# Side-chain requirements of a nanobody against a RelE/ParE family toxin

The target was a RelE/ParE family toxin from a type II toxin-antitoxin system of Pseudomonadota, possibly a single domain of the protein. The binder was a 117-residue nanobody (VHH).

Target sequence: MIFIETPIFTEDVKELLSDEEYAEFQEYLADNPLAGDVIQQTGGLRKVRWSFQGKGKRGSVRIIYYYVTPASQIRLLLIYKKVFKMI

Starting nanobody: QLQLVESGGGLVQAGGSLRLSCTASGSFNAMGWFRQGPGKEREFVAVIKVSRGTTYYVDSVKGRFTISRDNAKNTLYLQMNSLKSEDTAVYYCAALVVDGDNLNIYWGKGTRVTVSS

Co-folded model of the target and the binder:
Amino acid sequence: MIFIETPIFTEDVKELLSDEEYAEFQEYLADNPLAGDVIQQTGGLRKVRWSFQGKGKRGSVRIIYYYVTPASQIRLLLIYKKVFKMI
Amino acid sequence: QLQLVESGGGLVQAGGSLRLSCTASGSFNAMGWFRQGPGKEREFVAVIKVSRGTTYYVDSVKGRFTISRDNAKNTLYLQMNSLKSEDTAVYYCAALVVDGDNLNIYWGKGTRVTVSS
Repeated sequence: MIFIETPIFTEDVKELLSDEEYAEFQEYLADNPLAGDVIQQTGGLRKVRWSFQGKGKRGSVRIIYYYVTPASQIRLLLIYKKVFKMI
Repeated sequence: QLQLVESGGGLVQAGGSLRLSCTASGSFNAMGWFRQGPGKEREFVAVIKVSRGTTYYVDSVKGRFTISRDNAKNTLYLQMNSLKSEDTAVYYCAALVVDGDNLNIYWGKGTRVTVSS
């Protein structure tokens, strides 16, 4: 399985996950490339929630990606955390 | 509360250029362009992150299309150069908004681009 990061994802993942947490996520998604829910009307973009634990704290991120089956590639577009906004 | 209005589509000869615009109201995390060609599914074209201005393009348009944003006018642009017949599509502006657990995608109504030989 080949992972291709967008520049957007590369910048954001450094702020959101440790190297160890990111490696665990990559292993999970390589074994489960269809784990994310298809986002309608996008031509196959998927959203997956990944939960992690660091320094005694639990957290989660959401990753927008797509899976290129013929090439066994996962293209990682966006990563973000849950936010409380506009309420 | 998010409203997206595209403009700038039209008929253009192969090798030509066209600039699409999308005016948006509200707050968003990223904006982008998708397109839907005749008999095809909607596909990703380009995205820009609002906070940093970092961009990403699908391989088929890289080097020919430039996504940009004018923050003062809340306007997203797609400069399309060296147009090919396979670029013929309805182009949709999209705004990506994180709301709690969800990534919401808000769509414009689309603007048609036709590239003729």

Residues are numbered sequentially along each chain, without an antibody numbering scheme. The site on the target combined a helix bearing Pro7, Ile8 and the acidic Glu11, Asp12 and Glu15 with a largely hydrophobic strand surface formed by Ile64, Tyr66 and Leu77 to Tyr80. The strands also carried the basic Lys47, Arg62 and Arg75, while loops contributed Thr6, several residues from Ile39 to Leu45, and Lys81 to Val83.

In the starting model, binder Lys49, Arg52 and Thr54 met the helix, binder Val98 and Leu103 lay against target Tyr80, and binder Phe34, Arg42 and Trp107 engaged the loop around target Thr42. Each trial introduced mutations into the best nanobody so far, termed the reference. All structures and binding outcomes were computational predictions, and none was measured.

1. The predicted affinity of the Tyr56Leu+Ile105Tyr variant decreased sharply relative to the starting design. Binder Tyr56 had rested against target Thr6, and binder Ile105 had only grazed target Ile39 and Thr42. The variant could not be placed reliably on the target, so the loss could not be traced to either mutation.

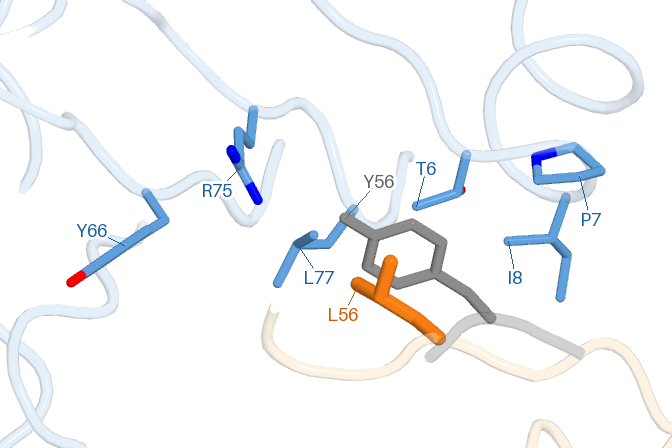
Tyr56Leu is shown near target Thr6, Pro7, Tyr66 and Leu77, with the old side chain gray, the new one orange and target residues blue. Here and below, any dashes link polar atoms that lie close in one sampled model; only those that persist from model to model count as bonds in the text.

2. Against the target, the Arg52Asn+Val98Ile variant was predicted to perform better than the reference, and both mutations were carried forward. Position 52 exchanged salt bridges with target Glu11, Asp12 and Glu15 for a hydrogen bond to Glu11. Binder Ile98 kept the contacts of valine with target Tyr80 and Val83, and binder Asp101 gained a backbone hydrogen bond to that tyrosine. The larger isoleucine may have filled this hydrophobic patch better, although its effect was not isolated.

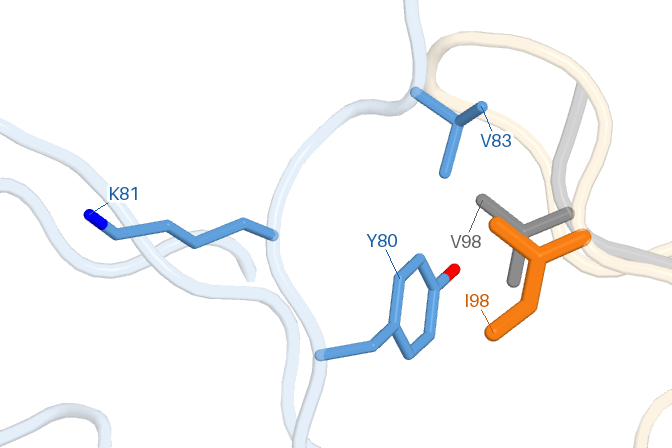
Val98Ile is shown beside target Tyr80, Lys81 and Val83.

3. Carrying Lys49Met+Gly100Val, the modelled complex appeared far less stable than the reference. Binder Lys49 had lain against target Ile8 and formed salt bridges with Glu11 and Asp12, while binder Gly100 had shared a backbone hydrogen bond with target Val83. No dependable binding mode emerged. Methionine lacks the charge and valine restricts the backbone, so either could have contributed.

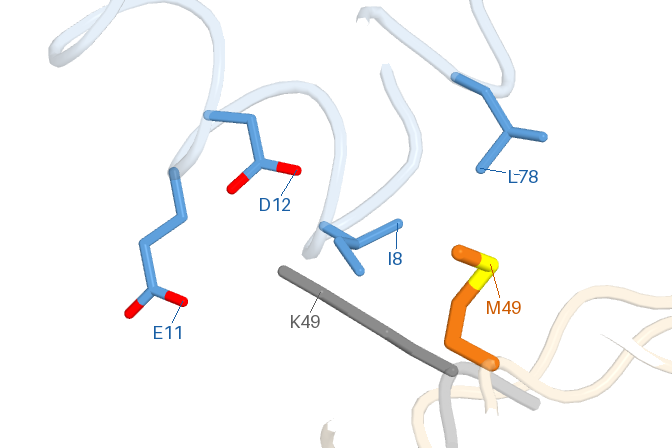
Lys49Met is shown with target Ile8, Glu11, Asp12 and Leu78.

4. The computed affinity of the Lys49Trp+Gly100Asp variant fell steeply. A bulky neutral ring replaced the lysine facing the acidic target helix, and a carboxylate was added where glycine had approached target Val83. The arrangement of the complex was again uncertain, leaving lost charge pairing and crowding as possible explanations only.

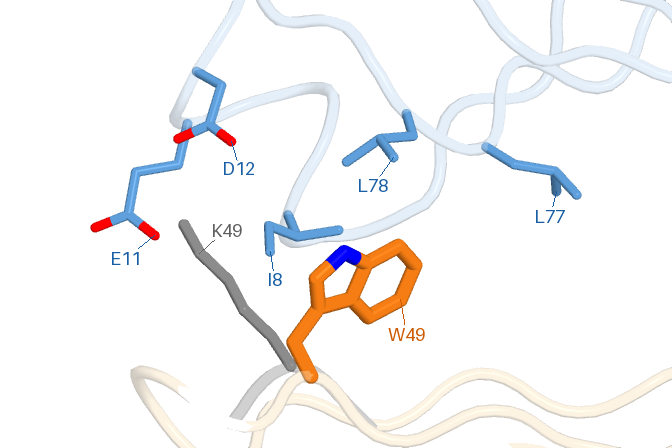
Lys49Trp is shown among target Ile8, Glu11, Asp12, Leu77 and Leu78.

5. The Ala30Tyr+Leu103Phe variant was predicted to outperform the reference and took its place. Binder Tyr30 reached target Leu78, whereas alanine had made no persistent contact. Position 103 lost its backbone hydrogen bond to target Tyr80 but still lay against target Ile64 and Tyr80, now extending to Ile39 and Leu78. Binder Tyr56 also gained a hydrogen bond to target Tyr66. Together, the new rings probably covered the hydrophobic strands more fully.

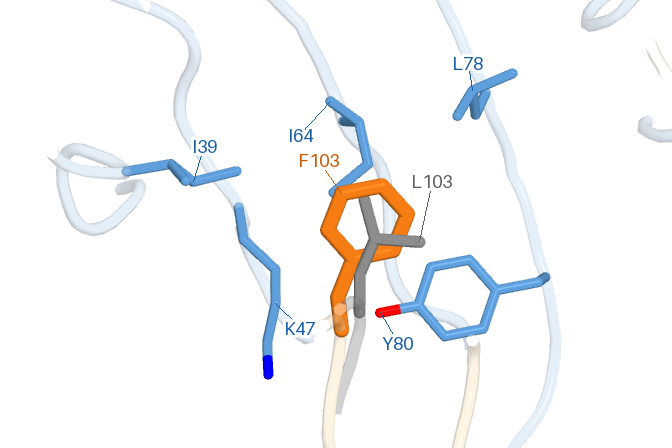
Leu103Phe is shown with target Ile39, Ile64, Leu78 and Tyr80.

6. With Phe28Leu+Ile105Arg, the predicted complex appeared much less stable than the reference. Neither residue at position 28 engaged the target consistently. Binder Arg105 pressed against target Ile39, which binder Phe103 no longer reached. Packing was also lost between binder Tyr56 and target Pro7, and between binder Trp107 and target Gln41. The long, charged arginine may have displaced its neighbours, though an indirect effect of Leu28 remained possible.

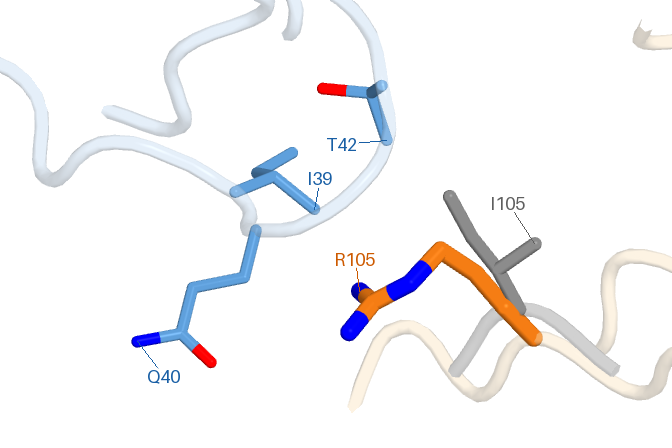
Ile105Arg is shown beside target Ile39, Gln40 and Thr42.

7. The predicted affinity of the Lys49Tyr+Phe103Leu variant decreased greatly. Binder Tyr49 preserved the contact with target Ile8 but could not form the salt bridge to Asp12. Leucine at position 103 recovered the backbone hydrogen bond to target Tyr80 while giving up target Ile39 and Leu78. Both the missing charge and the smaller hydrophobic footprint were plausible causes.

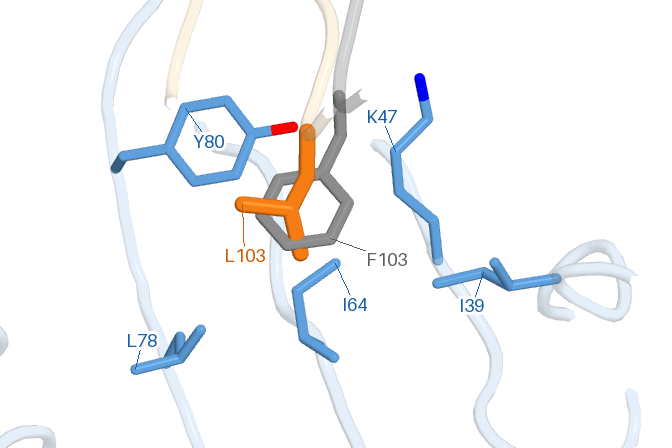
Phe103Leu is shown among target Ile39, Ile64, Leu78 and Tyr80.

8. Against the target, the Lys49Leu+Phe103Tyr variant was computed to perform far worse than the reference. The modelling settled on no credible complex, so new contacts could not be assigned. On chemical grounds, leucine could not pair with target Asp12, and the tyrosine hydroxyl may have been costly to bury among target Ile39, Ile64 and Leu78.

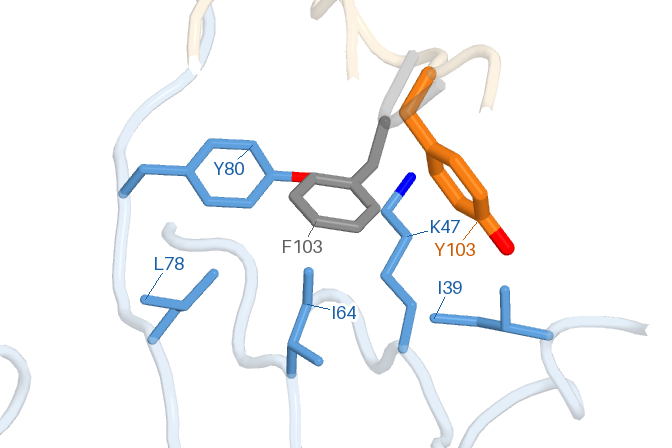
Phe103Tyr is shown with target Ile39, Lys47, Ile64, Leu78 and Tyr80.

9. Carrying Tyr30Asn+Ile98Trp, the modelled complex appeared less stable than the reference. Binder Asn30 only brushed target Ile8 and Leu78, while binder Trp98 kept target Tyr80 and added Leu78. Binder Phe44 gained packing with target Tyr66, and binder Lys49 a salt bridge with target Glu11, but binder Tyr56 lost its hydrogen bond. The additions apparently did not compensate for losing that bond and the packing of Tyr30.

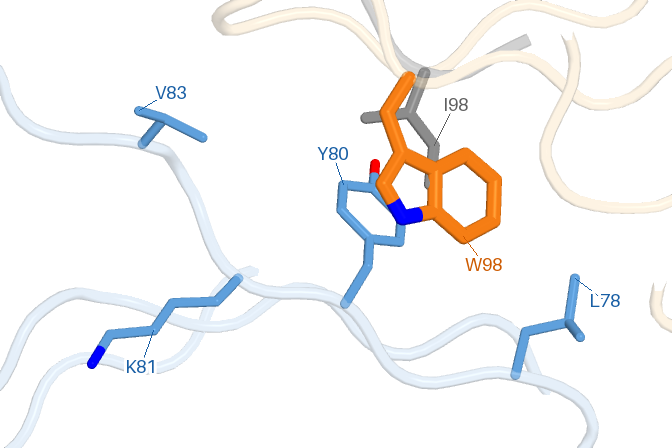
Ile98Trp is shown near target Leu78, Tyr80 and Val83.

10. The expected affinity of the Asn29Gly+Tyr56Phe variant dropped sharply. Binder Phe56 retained the ring contacts with target Thr6, Pro7 and Leu77 but lacked the hydroxyl for bonding to target Tyr66. The decline came despite a new salt bridge from binder Lys49 to target Glu11. The hydroxyl may therefore have mattered, although glycine at position 29, which had no lasting target contact before or after, could also have loosened its loop.

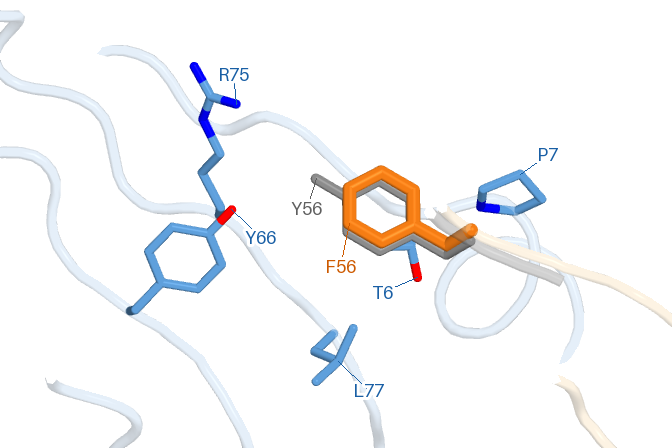
Tyr56Phe is shown with target Thr6, Pro7, Tyr66 and Leu77.

11. The Thr54Asp+Asp101Arg variant performed worse than the reference in the predictions. Binder Thr54 had fitted against target Pro7, Ile8 and Glu11, hydrogen bonding to the last, whereas aspartate scarcely reached them. Position 101 lost its salt bridge with target Arg62 and now set a positive charge against target Lys82. Binder Asn52 and Tyr56 also lost their hydrogen bonds. Each mutation brought like charges together, suggesting repulsion.

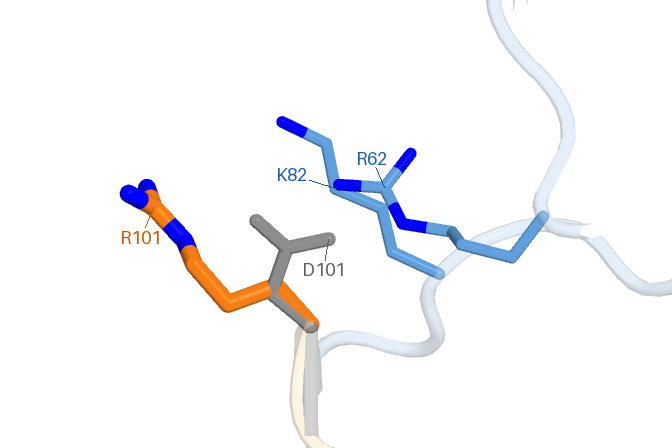
Asp101Arg is shown beside target Arg62 and Lys82.

12. With Lys49Arg+Tyr56Glu, the computed complex appeared less stable than the reference. Binder Arg49 kept the contacts with target Ile8 and Asp12 and added a salt bridge to Glu11. Binder Glu56 still touched target Thr6 and Leu77, hydrogen bonding to the former, but lost target Pro7 and Tyr66. These changes pointed to the missing tyrosine as the likelier cause, without establishing that arginine was harmless.

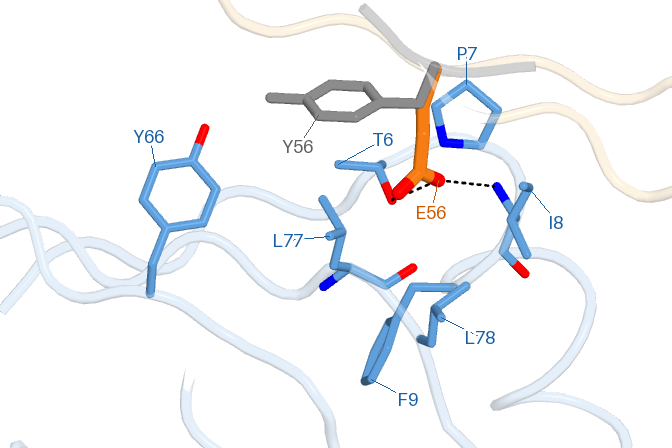
Tyr56Glu is shown among target Thr6, Pro7, Tyr66 and Leu77.

13. The predicted affinity of the Thr54Ser+Gly100Lys variant decreased. Serine retained the hydrogen bond to target Glu11 but lost the packing against the helix, presumably for want of the threonine methyl group. Binder Gly100 had lightly touched target Lys82, and the lysine replacing it found no regular partner near this basic loop.

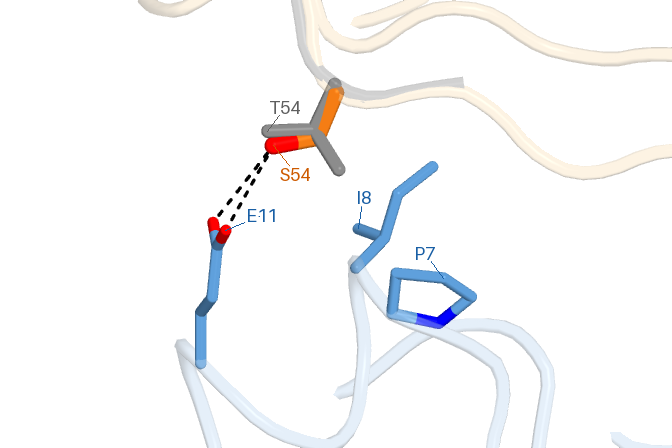
Thr54Ser is shown with target Pro7, Ile8 and Glu11.

14. Against the target, the Val47Met+Asn102Met variant was predicted to perform on par with the reference, which was retained. Binder Val47 had made marginal contact with target Ile8 and Leu77, whereas methionine settled against target Ile8 and Leu78. Position 102 remained at the fringe of target Lys47 and Tyr80. The contacts did not explain why the added packing brought no net benefit.

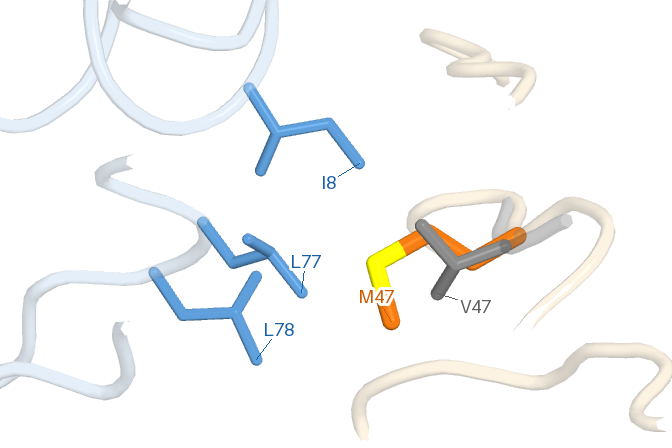
Val47Met is shown near target Ile8, Leu77 and Leu78.

15. Carrying Asp99Gln+Ile105Trp, the modelled complex appeared far less stable than the reference. Position 99 merely shifted a glancing contact from target Lys85 to Val83. Binder Trp105 leaned on target Ile39, while binder Phe103 lost target Leu78 and gained Lys47, and binder Tyr56 lost its hydrogen bond. As in trial 6, a larger residue at position 105 may have disturbed the seating of Phe103.

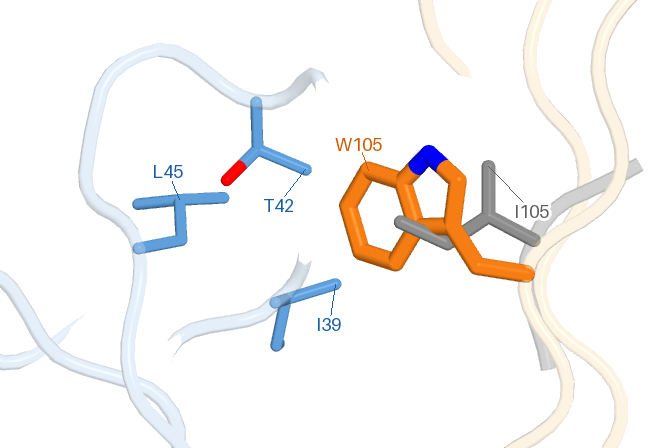
Ile105Trp is shown beside target Ile39, Thr42 and Leu45.

16. The computed affinity of the Tyr30Ile+Tyr56Ile variant decreased greatly. Binder Ile30 maintained contact with target Leu78. Binder Ile56 kept target Thr6 and gained Ile8 but lost Pro7, Leu77 and the bond to Tyr66, and binder Thr54 no longer nestled against target Glu11. A short, branched side chain at position 56 seemed unable to span helix and strands as tyrosine had.

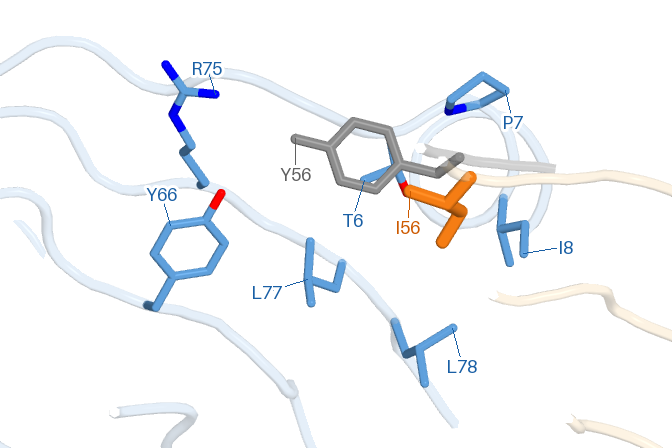
Tyr56Ile is shown with target Thr6, Pro7, Ile8, Tyr66 and Leu77.

17. The Phe28Ser+Asn52Arg variant was predicted to perform better than the reference, and both mutations were adopted. The return of arginine to position 52 turned the hydrogen bond with target Glu11 into a salt bridge, a good chemical match for the acidic helix. Position 28 made no sustained target contact in either form. Serine may nevertheless have helped indirectly, particularly as trial 2 had improved while removing this arginine.

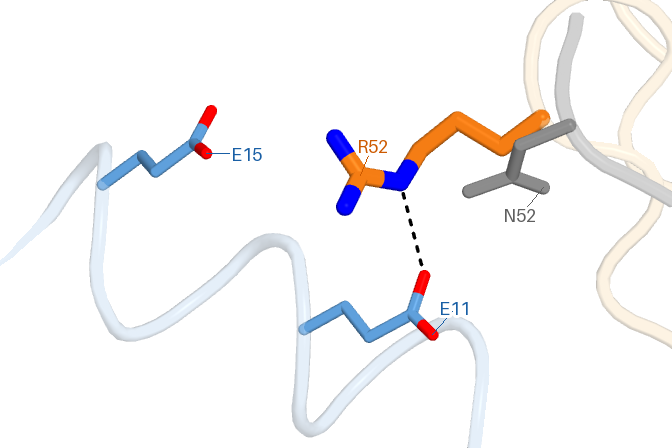
Asn52Arg is shown near target Glu11 and Glu15.

18. With Tyr30Val+Asp99Glu, the predicted complex appeared less stable than the reference. Binder Val30 still met target Leu78, neither acid at position 99 held a target contact, and binder Phe44 gained packing with target Tyr66. The contacts offered no clear explanation, although valine would cover less surface than tyrosine.

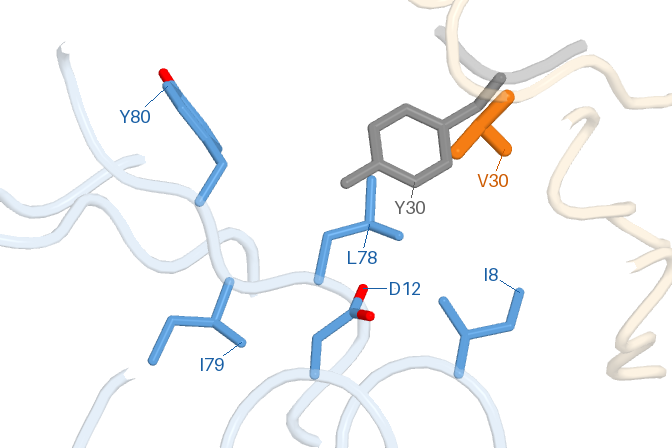
Tyr30Val is shown among target Ile8, Asp12, Leu78 and Tyr80.

The best design overall came from trial 17 and differed from the start by Phe28Ser+Ala30Tyr+Val98Ile+Leu103Phe. It was predicted to bind far better than the starting nanobody, with moderate confidence in the modelled interface.

Final nanobody: QLQLVESGGGLVQAGGSLRLSCTASGSSNYMGWFRQGPGKEREFVAVIKVSRGTTYYVDSVKGRFTISRDNAKNTLYLQMNSLKSEDTAVYYCAALVIDGDNFNIYWGKGTRVTVSS

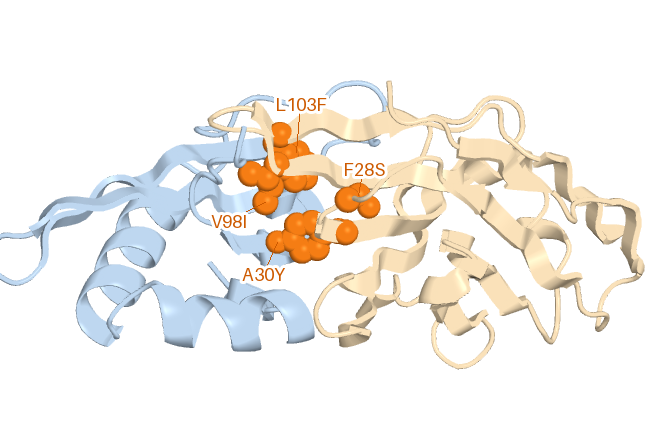
The final complex is shown with the target pale blue, the binder pale orange and the side chains that differ from the start as orange spheres.

Taken together, the predictions favored hydrophobic coverage of the target strands: binder Phe103 across target Ile39, Ile64, Leu78 and Tyr80, binder Tyr30 on target Leu78, and binder Ile98 on target Tyr80 and Val83. At the helix they favored positive charge, with binder Lys49 and Arg52 pairing with target Asp12 and Glu11 respectively, and binder Thr54 supplying both packing and a hydrogen bond. Tyrosine was preferred at position 56, spanning target Thr6, Pro7 and Leu77, although its hydrogen bond to target Tyr66 was not among the final contacts. Acidic residues matched the basic patches, binder Asp101 pairing with target Arg62 and Lys82, and binder Asp59 with target Arg75. Binder Phe34, Arg42 and Trp107 held the loop around target Thr42 but, like Asp59, were never varied.

Because mutations were made in pairs, these individual preferences remained inferences. Within that limit, the predictions argued against neutral residues at binder position 49, replacement of Tyr56 or Gly100, smaller residues at positions 30, 54 and 103, larger ones at position 105, and any charge placed beside a like charge on the target.